Designing a nanobody against a DUF3861 domain-containing protein

How can one binder satisfy a surface where oily side chains lie among lysines, arginines and acids? Nonpolar groups favor burial, while charged groups give up water at a cost unless they find a partner. This is the problem posed by a largely helical site on a DUF3861 domain-containing protein from Alphaproteobacteria.

Target sequence: MPYVYRITLKQVSDRRSQPVDGDVCEFQAANHDDILEIVTRTKHHAILPEQDVAAFCVGLKLLAEVVMRHREKPPFAEFWPHLGEFVRGIKATASPERASK

Starting nanobody: QVQLQESGGGLVQAGGSLRLSCAASGRTLSILEMGWFRQAPGTEREFVAAIDWNSGSTYYADSVKGRFTISIDKAKNTVYLQMNSLKPEDTAVYYCAANTLQDLLTEYDYWGQGTQVTVSS

In silico complex, binder last:
Amino acid sequence: MPYVYRITLKQVSDRRSQPVDGDVCEFQAANHDDILEIVTRTKHHAILPEQDVAAFCVGLKLLAEVVMRHREKPPFAEFWPHLGEFVRGIKATASPERASK
Amino acid sequence: QVQLQESGGGLVQAGGSLRLSCAASGRTLSILEMGWFRQAPGTEREFVAAIDWNSGSTYYADSVKGRFTISIDKAKNTVYLQMNSLKPEDTAVYYCAANTLQDLLTEYDYWGQGTQVTVSS
Repeated sequence: MPYVYRITLKQVSDRRSQPVDGDVCEFQAANHDDILEIVTRTKHHAILPEQDVAAFCVGLKLLAEVVMRHREKPPFAEFWPHLGEFVRGIKATASPERASK
Repeated sequence: QVQLQESGGGLVQAGGSLRLSCAASGRTLSILEMGWFRQAPGTEREFVAAIDWNSGSTYYADSVKGRFTISIDKAKNTVYLQMNSLKPEDTAVYYCAANTLQDLLTEYDYWGQGTQVTVSS
């Protein structure tokens, strides 16, 4: 069974750095992976500054699930191998397995 | 999750051949790369060969280049290792491993239980 997440994007300031009670985009997204656990584990590695980890992990996992689902049709088909290469690169940097690159 | 099951190991004379198979099941759409590793008693596990699941590009350890060939059958979710010109030093437990989208930190995040290959002199 996949994990199901409620994703909420709320604007908290405008382009002039003034606080706003902004509009909200909310949706549900299924993912085969425990994204919250991935965020927690990735914070313990020095691959990104801590402030970038959650955005990177959540963004990548949400994007990857969508691309994988549509991987047989353009333009996702052309991107699918590159997404794989990128993820392999991240993993090789974080925890390399004896020169397998 | 991905489950990996190796087969094809056994006893063979030096100079002989064996073909290993590794069947993948579960979340096989997440597989980026499949690899073979081996470990002899008292040694570290070492890389043998890998194949990119999408492009089919192959990679080999220097010790097996020209003798071993890795290949895939994507319809069967199966990776093969054809081992020719086997030497006693190829004796090891051979493990199939998968590099998947599931993890962002561990390169090979799923492993089989291994199959013994023994090459007699």

All structures and outcomes here are computed predictions, plausible but never measured. Numbering runs sequentially along each chain and follows no antibody scheme.

The nanobody starts with all three binding loops, CDR1, CDR2 and CDR3, on the target. Each round applies its changes to the baseline, the best nanobody so far, and they carry forward only if the variant does better.

1. Could Leu104Tyr, in CDR3, weaken the interaction with the target? Unlikely; predicted binding stays similar. Leucine rests against target Ile38, Cys57 and Leu60. Tyrosine keeps these, reaches target Phe56, Lys61 and Val87, and hydrogen-bonds to the Lys61 backbone. This mostly nonpolar pocket seems to have room for a ring, but the added contacts bring no clear gain, and leucine stays.

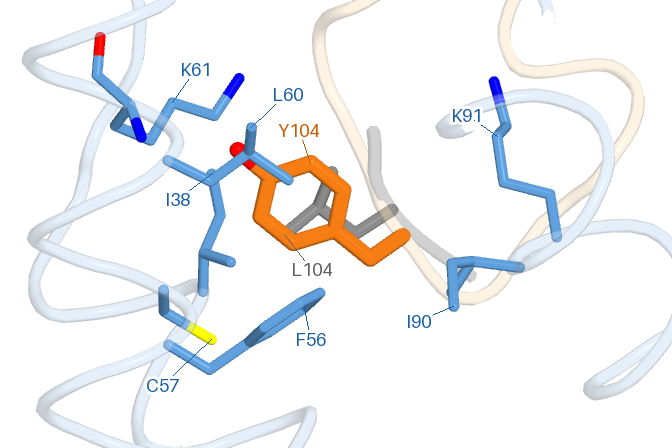
Leu104Tyr is shown near target Ile38, Phe56, Leu60 and Lys61, with the old side chain gray, the new one orange and target residues blue. Only one of the repeated predictions is pictured each time, with dashes for its possible hydrogen bonds; the description keeps to bonds found in a majority of the models.

2. True or false: Asn54Phe in CDR2 with Glu107Arg in CDR3 would outperform the baseline. False; the two are predicted to tie. Position 54 trades a hydrogen bond to target Trp80 for packing against Trp80 and Pro81. At 107, glutamate's hydrogen bonds to target Lys91 and Glu97 disappear, and arginine only grazes that region. A gain may cancel a loss, or both changes may be neutral. Neither is kept.

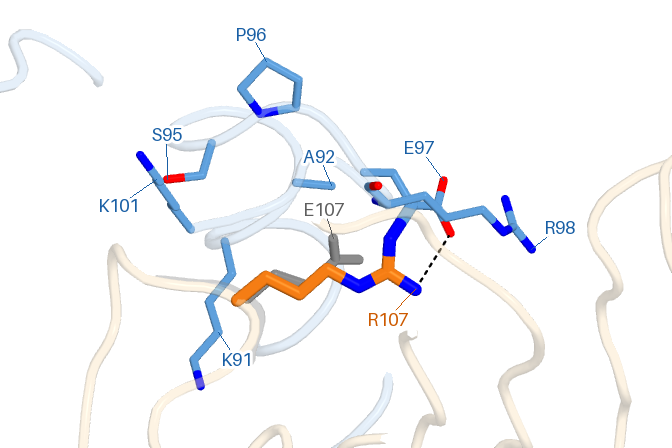
Glu107Arg is shown beside target Lys91, Glu97 and Arg98.

3. Does the variant with Asn54Phe in CDR2 and Gln102Ser in CDR3 hold the target more tightly? Seemingly yes, as modelled. Phenylalanine again lies on target Trp80 and Pro81, whose rings suit an aromatic neighbor. Serine largely gives up glutamine's contact with target Asp33, while binder Glu107 gains a hydrogen bond to the backbone of target Arg98. Neither change is tested alone, so the credit belongs to the pair, and both enter the baseline.

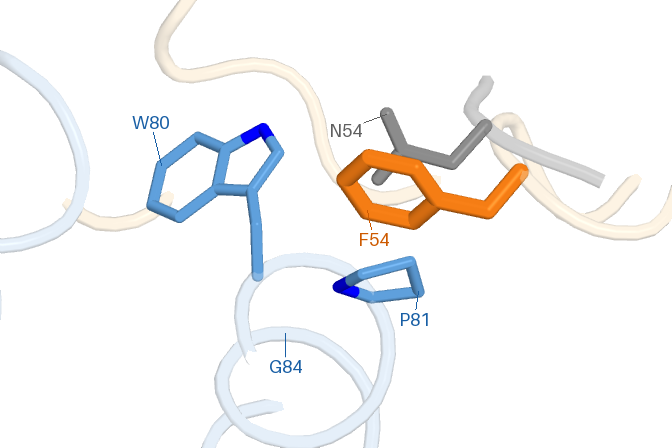
Asn54Phe is shown with target Trp80, Pro81 and Gly84.

4. Evaluate Leu29Asp, Tyr59Trp, Asp103Gln and Glu107Lys, spread over all three loops: better binder, worse binder or equivalent? Far worse, by prediction. In the baseline, binder Leu29 touches target Arg71 and binder Tyr59 skims target Arg98, while the acids at 103 and 107 form salt bridges with target Arg41 and Arg98. Removing both acids plausibly hurts, but the variant has no reliable pose in which to check this. The baseline stands.

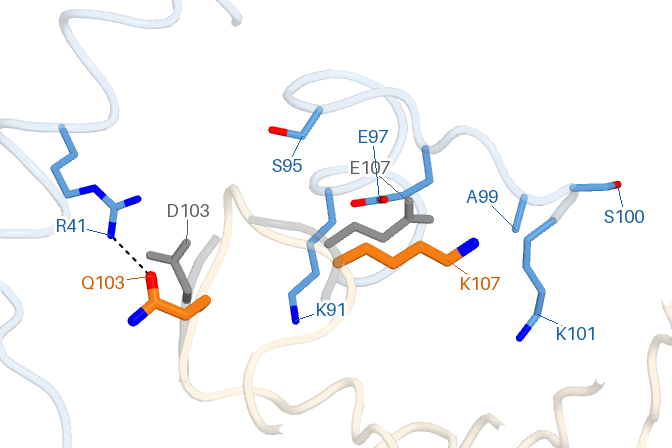
Glu107Lys and Asp103Gln are shown with target Arg41, Lys91 and Glu97.

5. Would Leu32Tyr in CDR1, with Thr106Asp, Glu107Ser and Asp109Trp in CDR3, hurt how this binder sticks? Yes, it is predicted to hurt badly. Binder Leu32 normally lies against target Gly84, Val87 and Arg88. All three CDR3 residues engage target Lys91, positions 106 and 107 through backbone hydrogen bonds and 109 through a salt bridge. Disturbing this cluster may be costly, though the variant cannot be placed with confidence. All four changes are dropped.

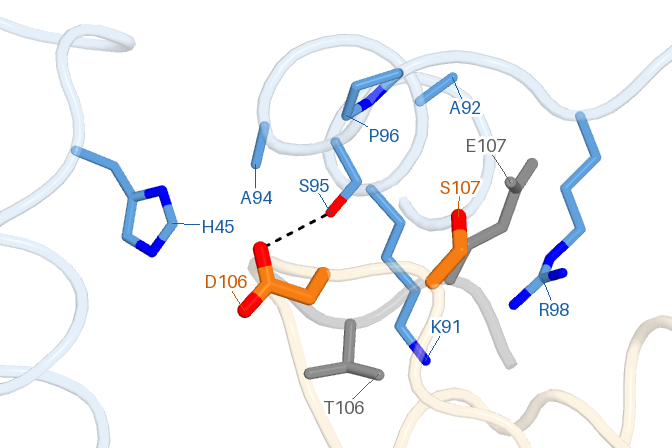
Glu107Ser and Thr106Asp are shown near target His45, Lys91 and Arg98.

6. What verdict describes the binding consequence of Leu29Phe in CDR1 with Leu104Asp in CDR3? Decline, and the predicted fall is steep. The leucine at 29 touches target Arg71, and the one at 104 touches target Ile38 and Leu60. The new contacts are uncertain. Burying a charge in a pocket that accepts leucine or tyrosine is a likely cause, but Leu29Phe cannot be cleared. Both leucines remain.

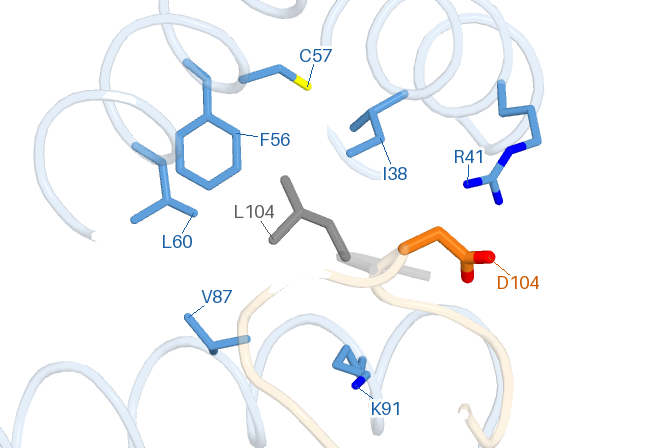
Leu104Asp is overlaid on the earlier design's pose, among target Ile38, Cys57, Leu60 and Val87.

7. Could Asn99Val, in CDR3, weaken the interaction? Yes, it is expected to. Asparagine touches target Arg88 and hydrogen-bonds to Lys91. Valine touches both, but its side chain cannot form that bond, and binder Glu33 also loses its packing against target Arg88. In this setting the polar amide appears useful, and the baseline is unchanged.

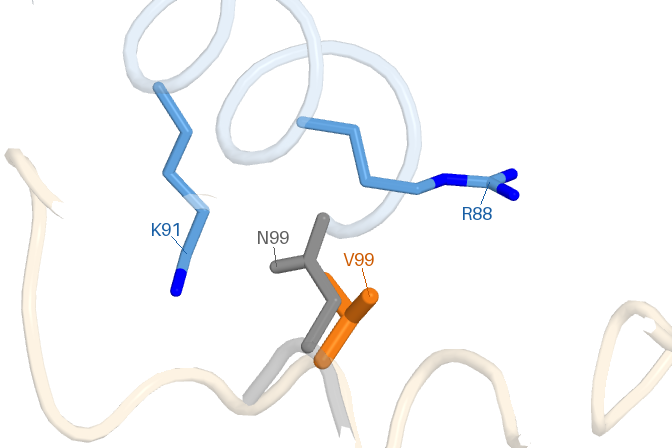
Asn99Val is shown with target Arg88 and Lys91.

8. True or false: Leu32Phe, Glu33Ile, Phe54Met and Leu105Phe, across the three loops, would outperform the baseline. False; the variant is predicted to underperform. The ring at 32 reaches target Trp80 and Leu83 but leaves Arg88. Methionine at 54 exchanges target Pro81 for Arg71, and the ring at 105 gains target Ile38 and Thr42 while losing Ala94 and a backbone hydrogen bond to Ser95. Salt bridges from binder Glu33 to target Arg98 and from binder Asp52 to target Arg88 also vanish. The new packing may fail to repay these polar losses, and the set is discarded.

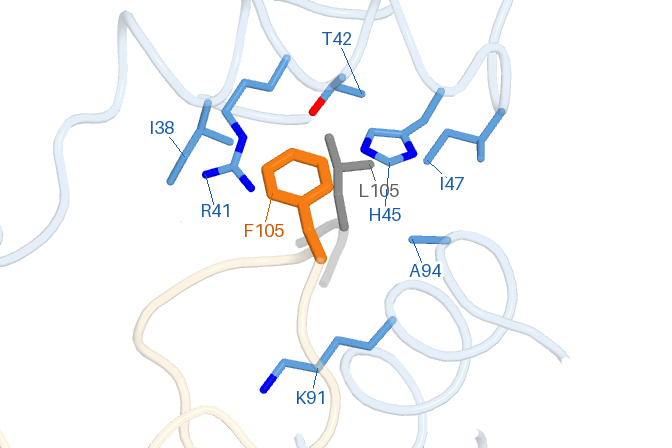
Leu105Phe is shown among target Ile38, Arg41, Thr42 and His45.

9. Does the variant with Leu32Tyr in CDR1 and Asp52Glu in CDR2 hold on more tightly? Seemingly not; its predicted grip loosens greatly. Both original residues meet target Arg88, leucine by packing and aspartate by a salt bridge. Larger replacements might crowd that helix even though the charge is preserved, but no dependable structure emerges. Leu32Tyr also appears in round 5, making it suspect without isolating it. Neither change is kept.

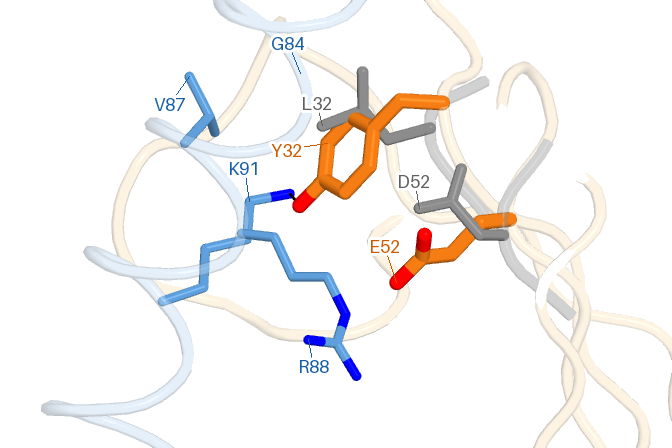
Leu32Tyr and Asp52Glu are shown near target Gly84, Val87 and Arg88.

10. Evaluate Glu33Pro in CDR1 with Thr100Ile in CDR3: better, worse or equivalent? A far worse binder, as computed. Binder Glu33 lies against target Arg88 and pairs with Arg98, while binder Thr100 makes a backbone hydrogen bond to target Lys91. Proline removes a charge and restricts the backbone, and isoleucine removes a hydroxyl. Either could unsettle a loop, but the variant's placement is too uncertain to tell. The baseline holds.

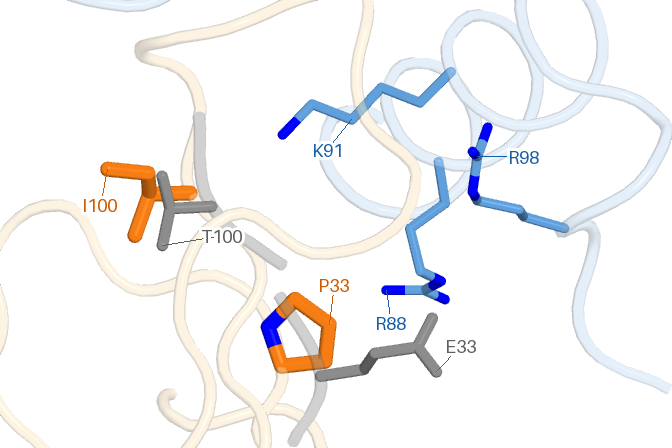
Glu33Pro and Thr100Ile are shown with target Arg88, Lys91 and Arg98.

11. Would Tyr59Leu, in CDR2, hurt how the binder sticks? No, the prediction shows no real effect. Tyrosine only brushes target Arg98, whereas leucine settles against it. A small nonpolar contact with a flexible, charged loop residue is probably worth little, and tyrosine stays.

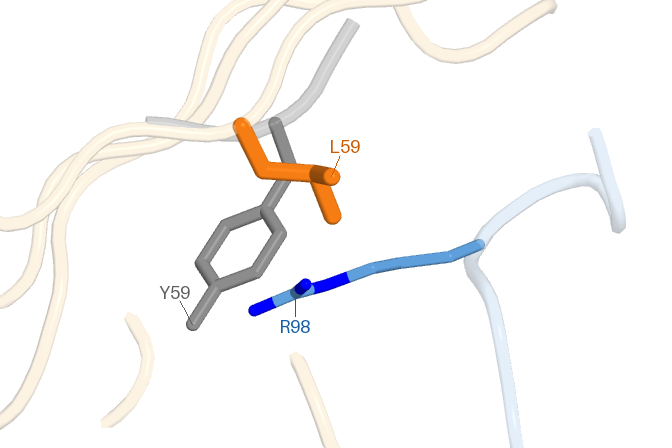
Tyr59Leu is shown beside target Arg98.

12. What follows for binding from Phe54Asp and Ser55Asn in CDR2, with Ser102Gln and Glu107Arg in CDR3? Decline, predicted to be large. Binder Ser55 and Ser102 have little contact to lose, but Phe54 covers target Trp80 and Pro81, and binder Glu107 bonds to target Lys91, Glu97 and Arg98. No trustworthy pose is found. Because the round 2 variant tolerates both Gln102 and Arg107, suspicion falls on CDR2, especially the charge placed beside the target's rings. Nothing carries forward.

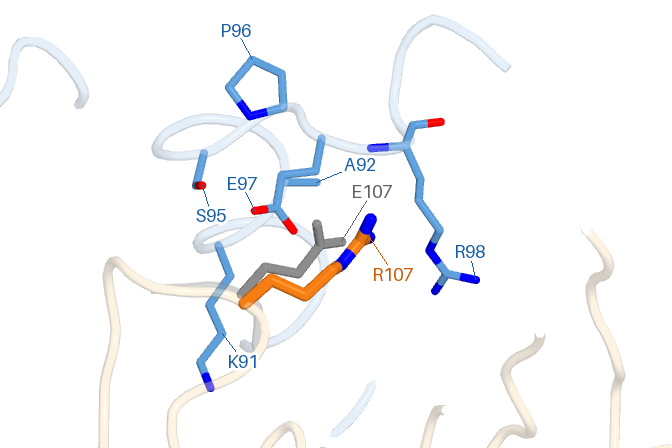
Glu107Arg is shown with target Lys91, Ser95, Glu97 and Arg98.

13. Could Leu105Gly, in CDR3, weaken the interaction? Yes, weaker binding is predicted. Leucine nestles against target Arg41, His45 and Ala94 and makes a backbone hydrogen bond to Ser95. Glycine leaves only glancing contacts, and binder Asn99 loses its packing on target Arg88. Removing the side chain probably leaves a gap and loosens the loop, so leucine is retained.

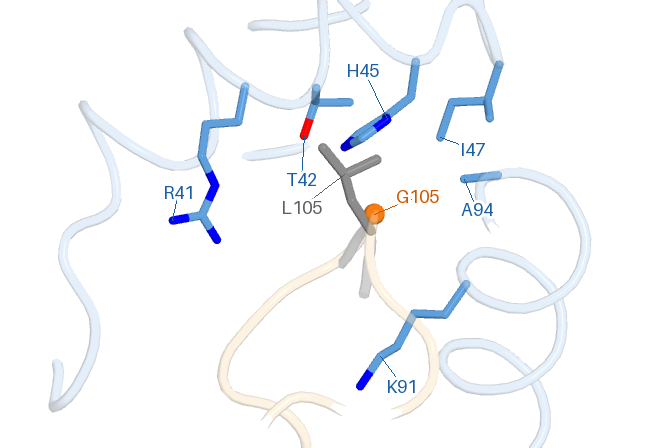
Leu105Gly is shown among target Arg41, His45 and Ala94.

14. True or false: Leu29Trp, Ser55Leu, Asn99Val and Glu107Arg, spanning all three loops, would outperform the baseline. True, according to the prediction. Where leucine at 29 touches only target Arg71, tryptophan also spans His32, Met68 and Trp80. Position 55 gains a steady contact with target Glu85, while valine at 99 touches target Lys91 without a hydrogen bond. Arginine at 107 gives up glutamate's bonds and hydrogen-bonds to the backbone of target Ser95 and Pro96, despite the like charge of Arg98 nearby. Binder framework residue Phe37 also meets target Arg98 and Ala99. Since Asn99Val alone does harm, its companions presumably offset it or alter its setting. All four join the baseline.

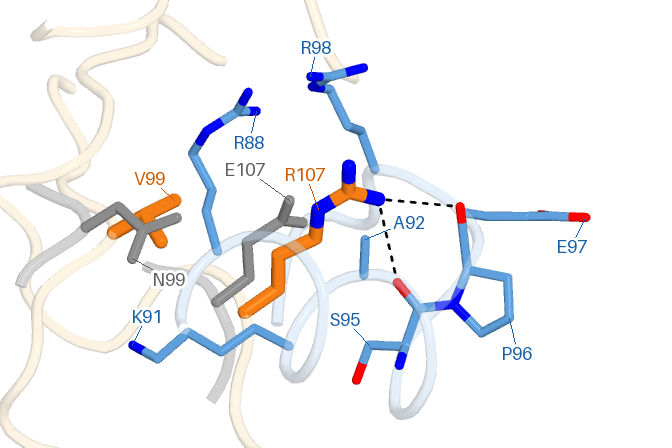
Glu107Arg and Asn99Val are shown with target Lys91, Ser95, Pro96 and Arg98.

15. Does the variant with Trp29Leu in CDR1, Phe54Asn in CDR2, and Val99Pro and Ser102Phe in CDR3 hold on more tightly? Seemingly not; its modelled grip is far looser. Two aromatic residues that touch target Trp80 are removed together. Proline may also distort CDR3 beside target Lys91, and phenylalanine adds bulk where serine skirts target Asp33 and Ile38. Without a credible pose these remain guesses, and the baseline stands.

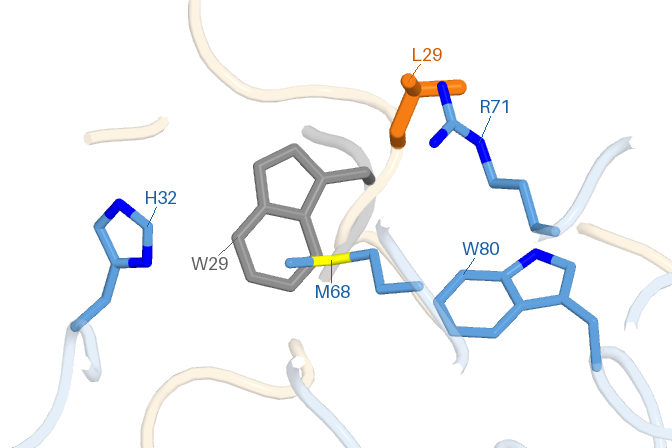
Trp29Leu is shown among target His32, Met68, Arg71 and Trp80.

16. Evaluate Leu105Val, in CDR3: better, worse or equivalent? A better binder, by prediction. Valine keeps leucine's contacts with target Arg41, Thr42, His45 and Ala94 and the backbone hydrogen bond to Ser95, losing only Ile47. Next door, binder Leu104 gains target Val87. A compact branched side chain may let the loop seat more closely while filling space that glycine leaves empty. Valine enters the baseline.

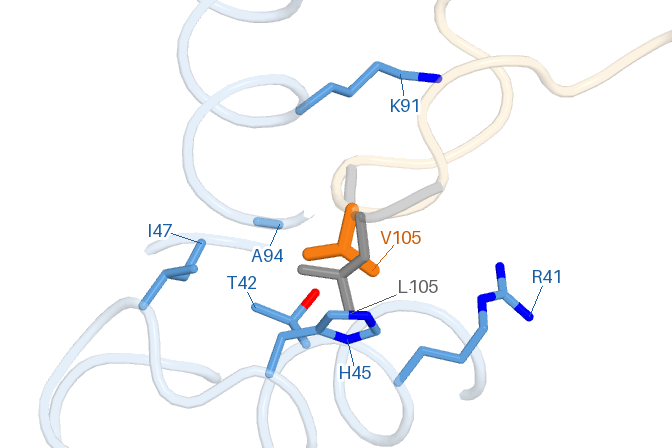
Leu105Val is shown with target Arg41, Thr42, His45 and Ala94.

17. Would Arg27Tyr in CDR1 with Asp52Gln in CDR2 hurt how the binder sticks? No, little effect is expected. Tyrosine still touches target His32 but loses arginine's hydrogen bond there and its salt bridge to target Asp33. Glutamine still touches target Arg88 without a salt bridge, and it removes a negative charge near target Glu85. That relief may offset the losses, or these bridges may contribute little. The pair is not adopted.

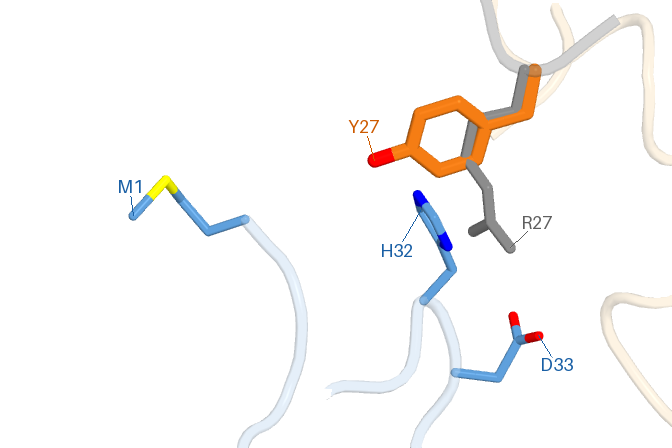
Arg27Tyr is shown beside target Met1, His32 and Asp33.

18. What verdict describes the binding consequence of Asp109Tyr, in CDR3? Decline, as predicted. Aspartate forms a salt bridge with target Lys91, whereas tyrosine makes only faint contact with target Arg41. Binder Val105 also loses its backbone hydrogen bond to target Ser95. The acid probably both satisfies the lysine and steadies the loop, and it stays.

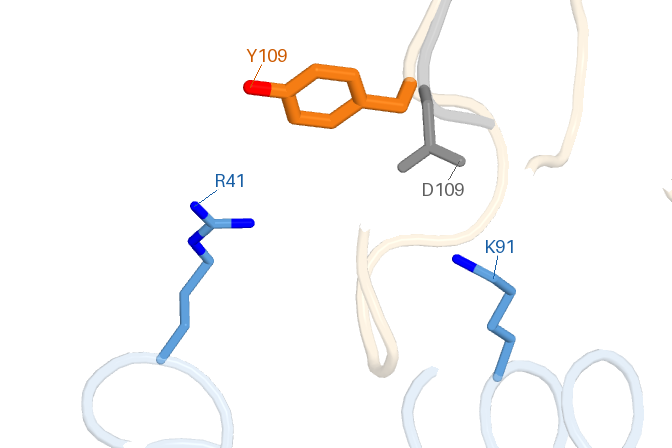
Asp109Tyr is shown with target Arg41 and Lys91.

The best design is the one from round 16, carrying Leu29Trp, Asn54Phe, Ser55Leu, Asn99Val, Gln102Ser, Leu105Val and Glu107Arg. It is predicted to bind far better than the start, with moderate confidence in its modelled interface.

Final nanobody: QVQLQESGGGLVQAGGSLRLSCAASGRTWSILEMGWFRQAPGTEREFVAAIDWFLGSTYYADSVKGRFTISIDKAKNTVYLQMNSLKPEDTAVYYCAAVTLSDLVTRYDYWGQGTQVTVSS

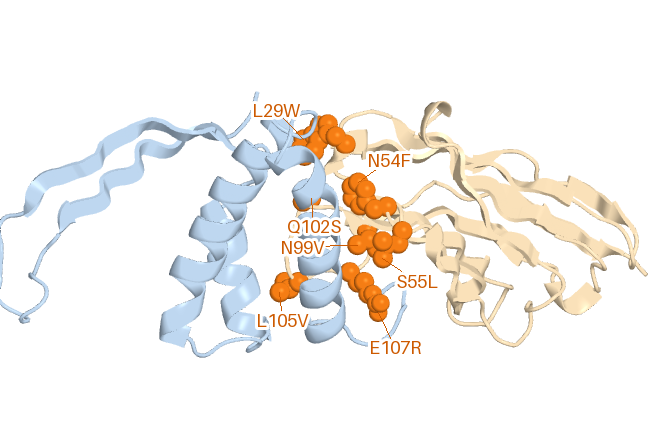
The whole final complex is shown with the target pale blue, the binder pale orange and side chains that differ from the start as orange spheres.

The predictions favor a CDR3 that combines nonpolar packing with polar partners for target Lys91. That means an acid at binder position 109, alongside backbone hydrogen bonds at 100, 103 and 106, with binder Asp103 also pairing with target Arg41. Binder position 104 accepts leucine or tyrosine, and 105 does best with compact valine. Binder Leu101 touches target Trp80 and Val87 but is never varied.

In the other loops, the predictions favor tryptophan at 29 and phenylalanine at 54 around target Trp80, with binder Leu32 and Glu33 retained near target Arg88, although this evidence comes from combined changes. Binder Leu55, Val99, Ser102 and Arg107 likewise succeed in company, and Val99 is unfavorable alone. Positions 27 and 59 appear more forgiving.

The predictions argue against stripping the side chain from 105 or replacing the acid at 109 with a ring. More tentatively, they disfavor acids at the packing positions 29, 54 and 104, larger rings at 32, proline at 33 or 99, and removing several of the binder's interface acids at once.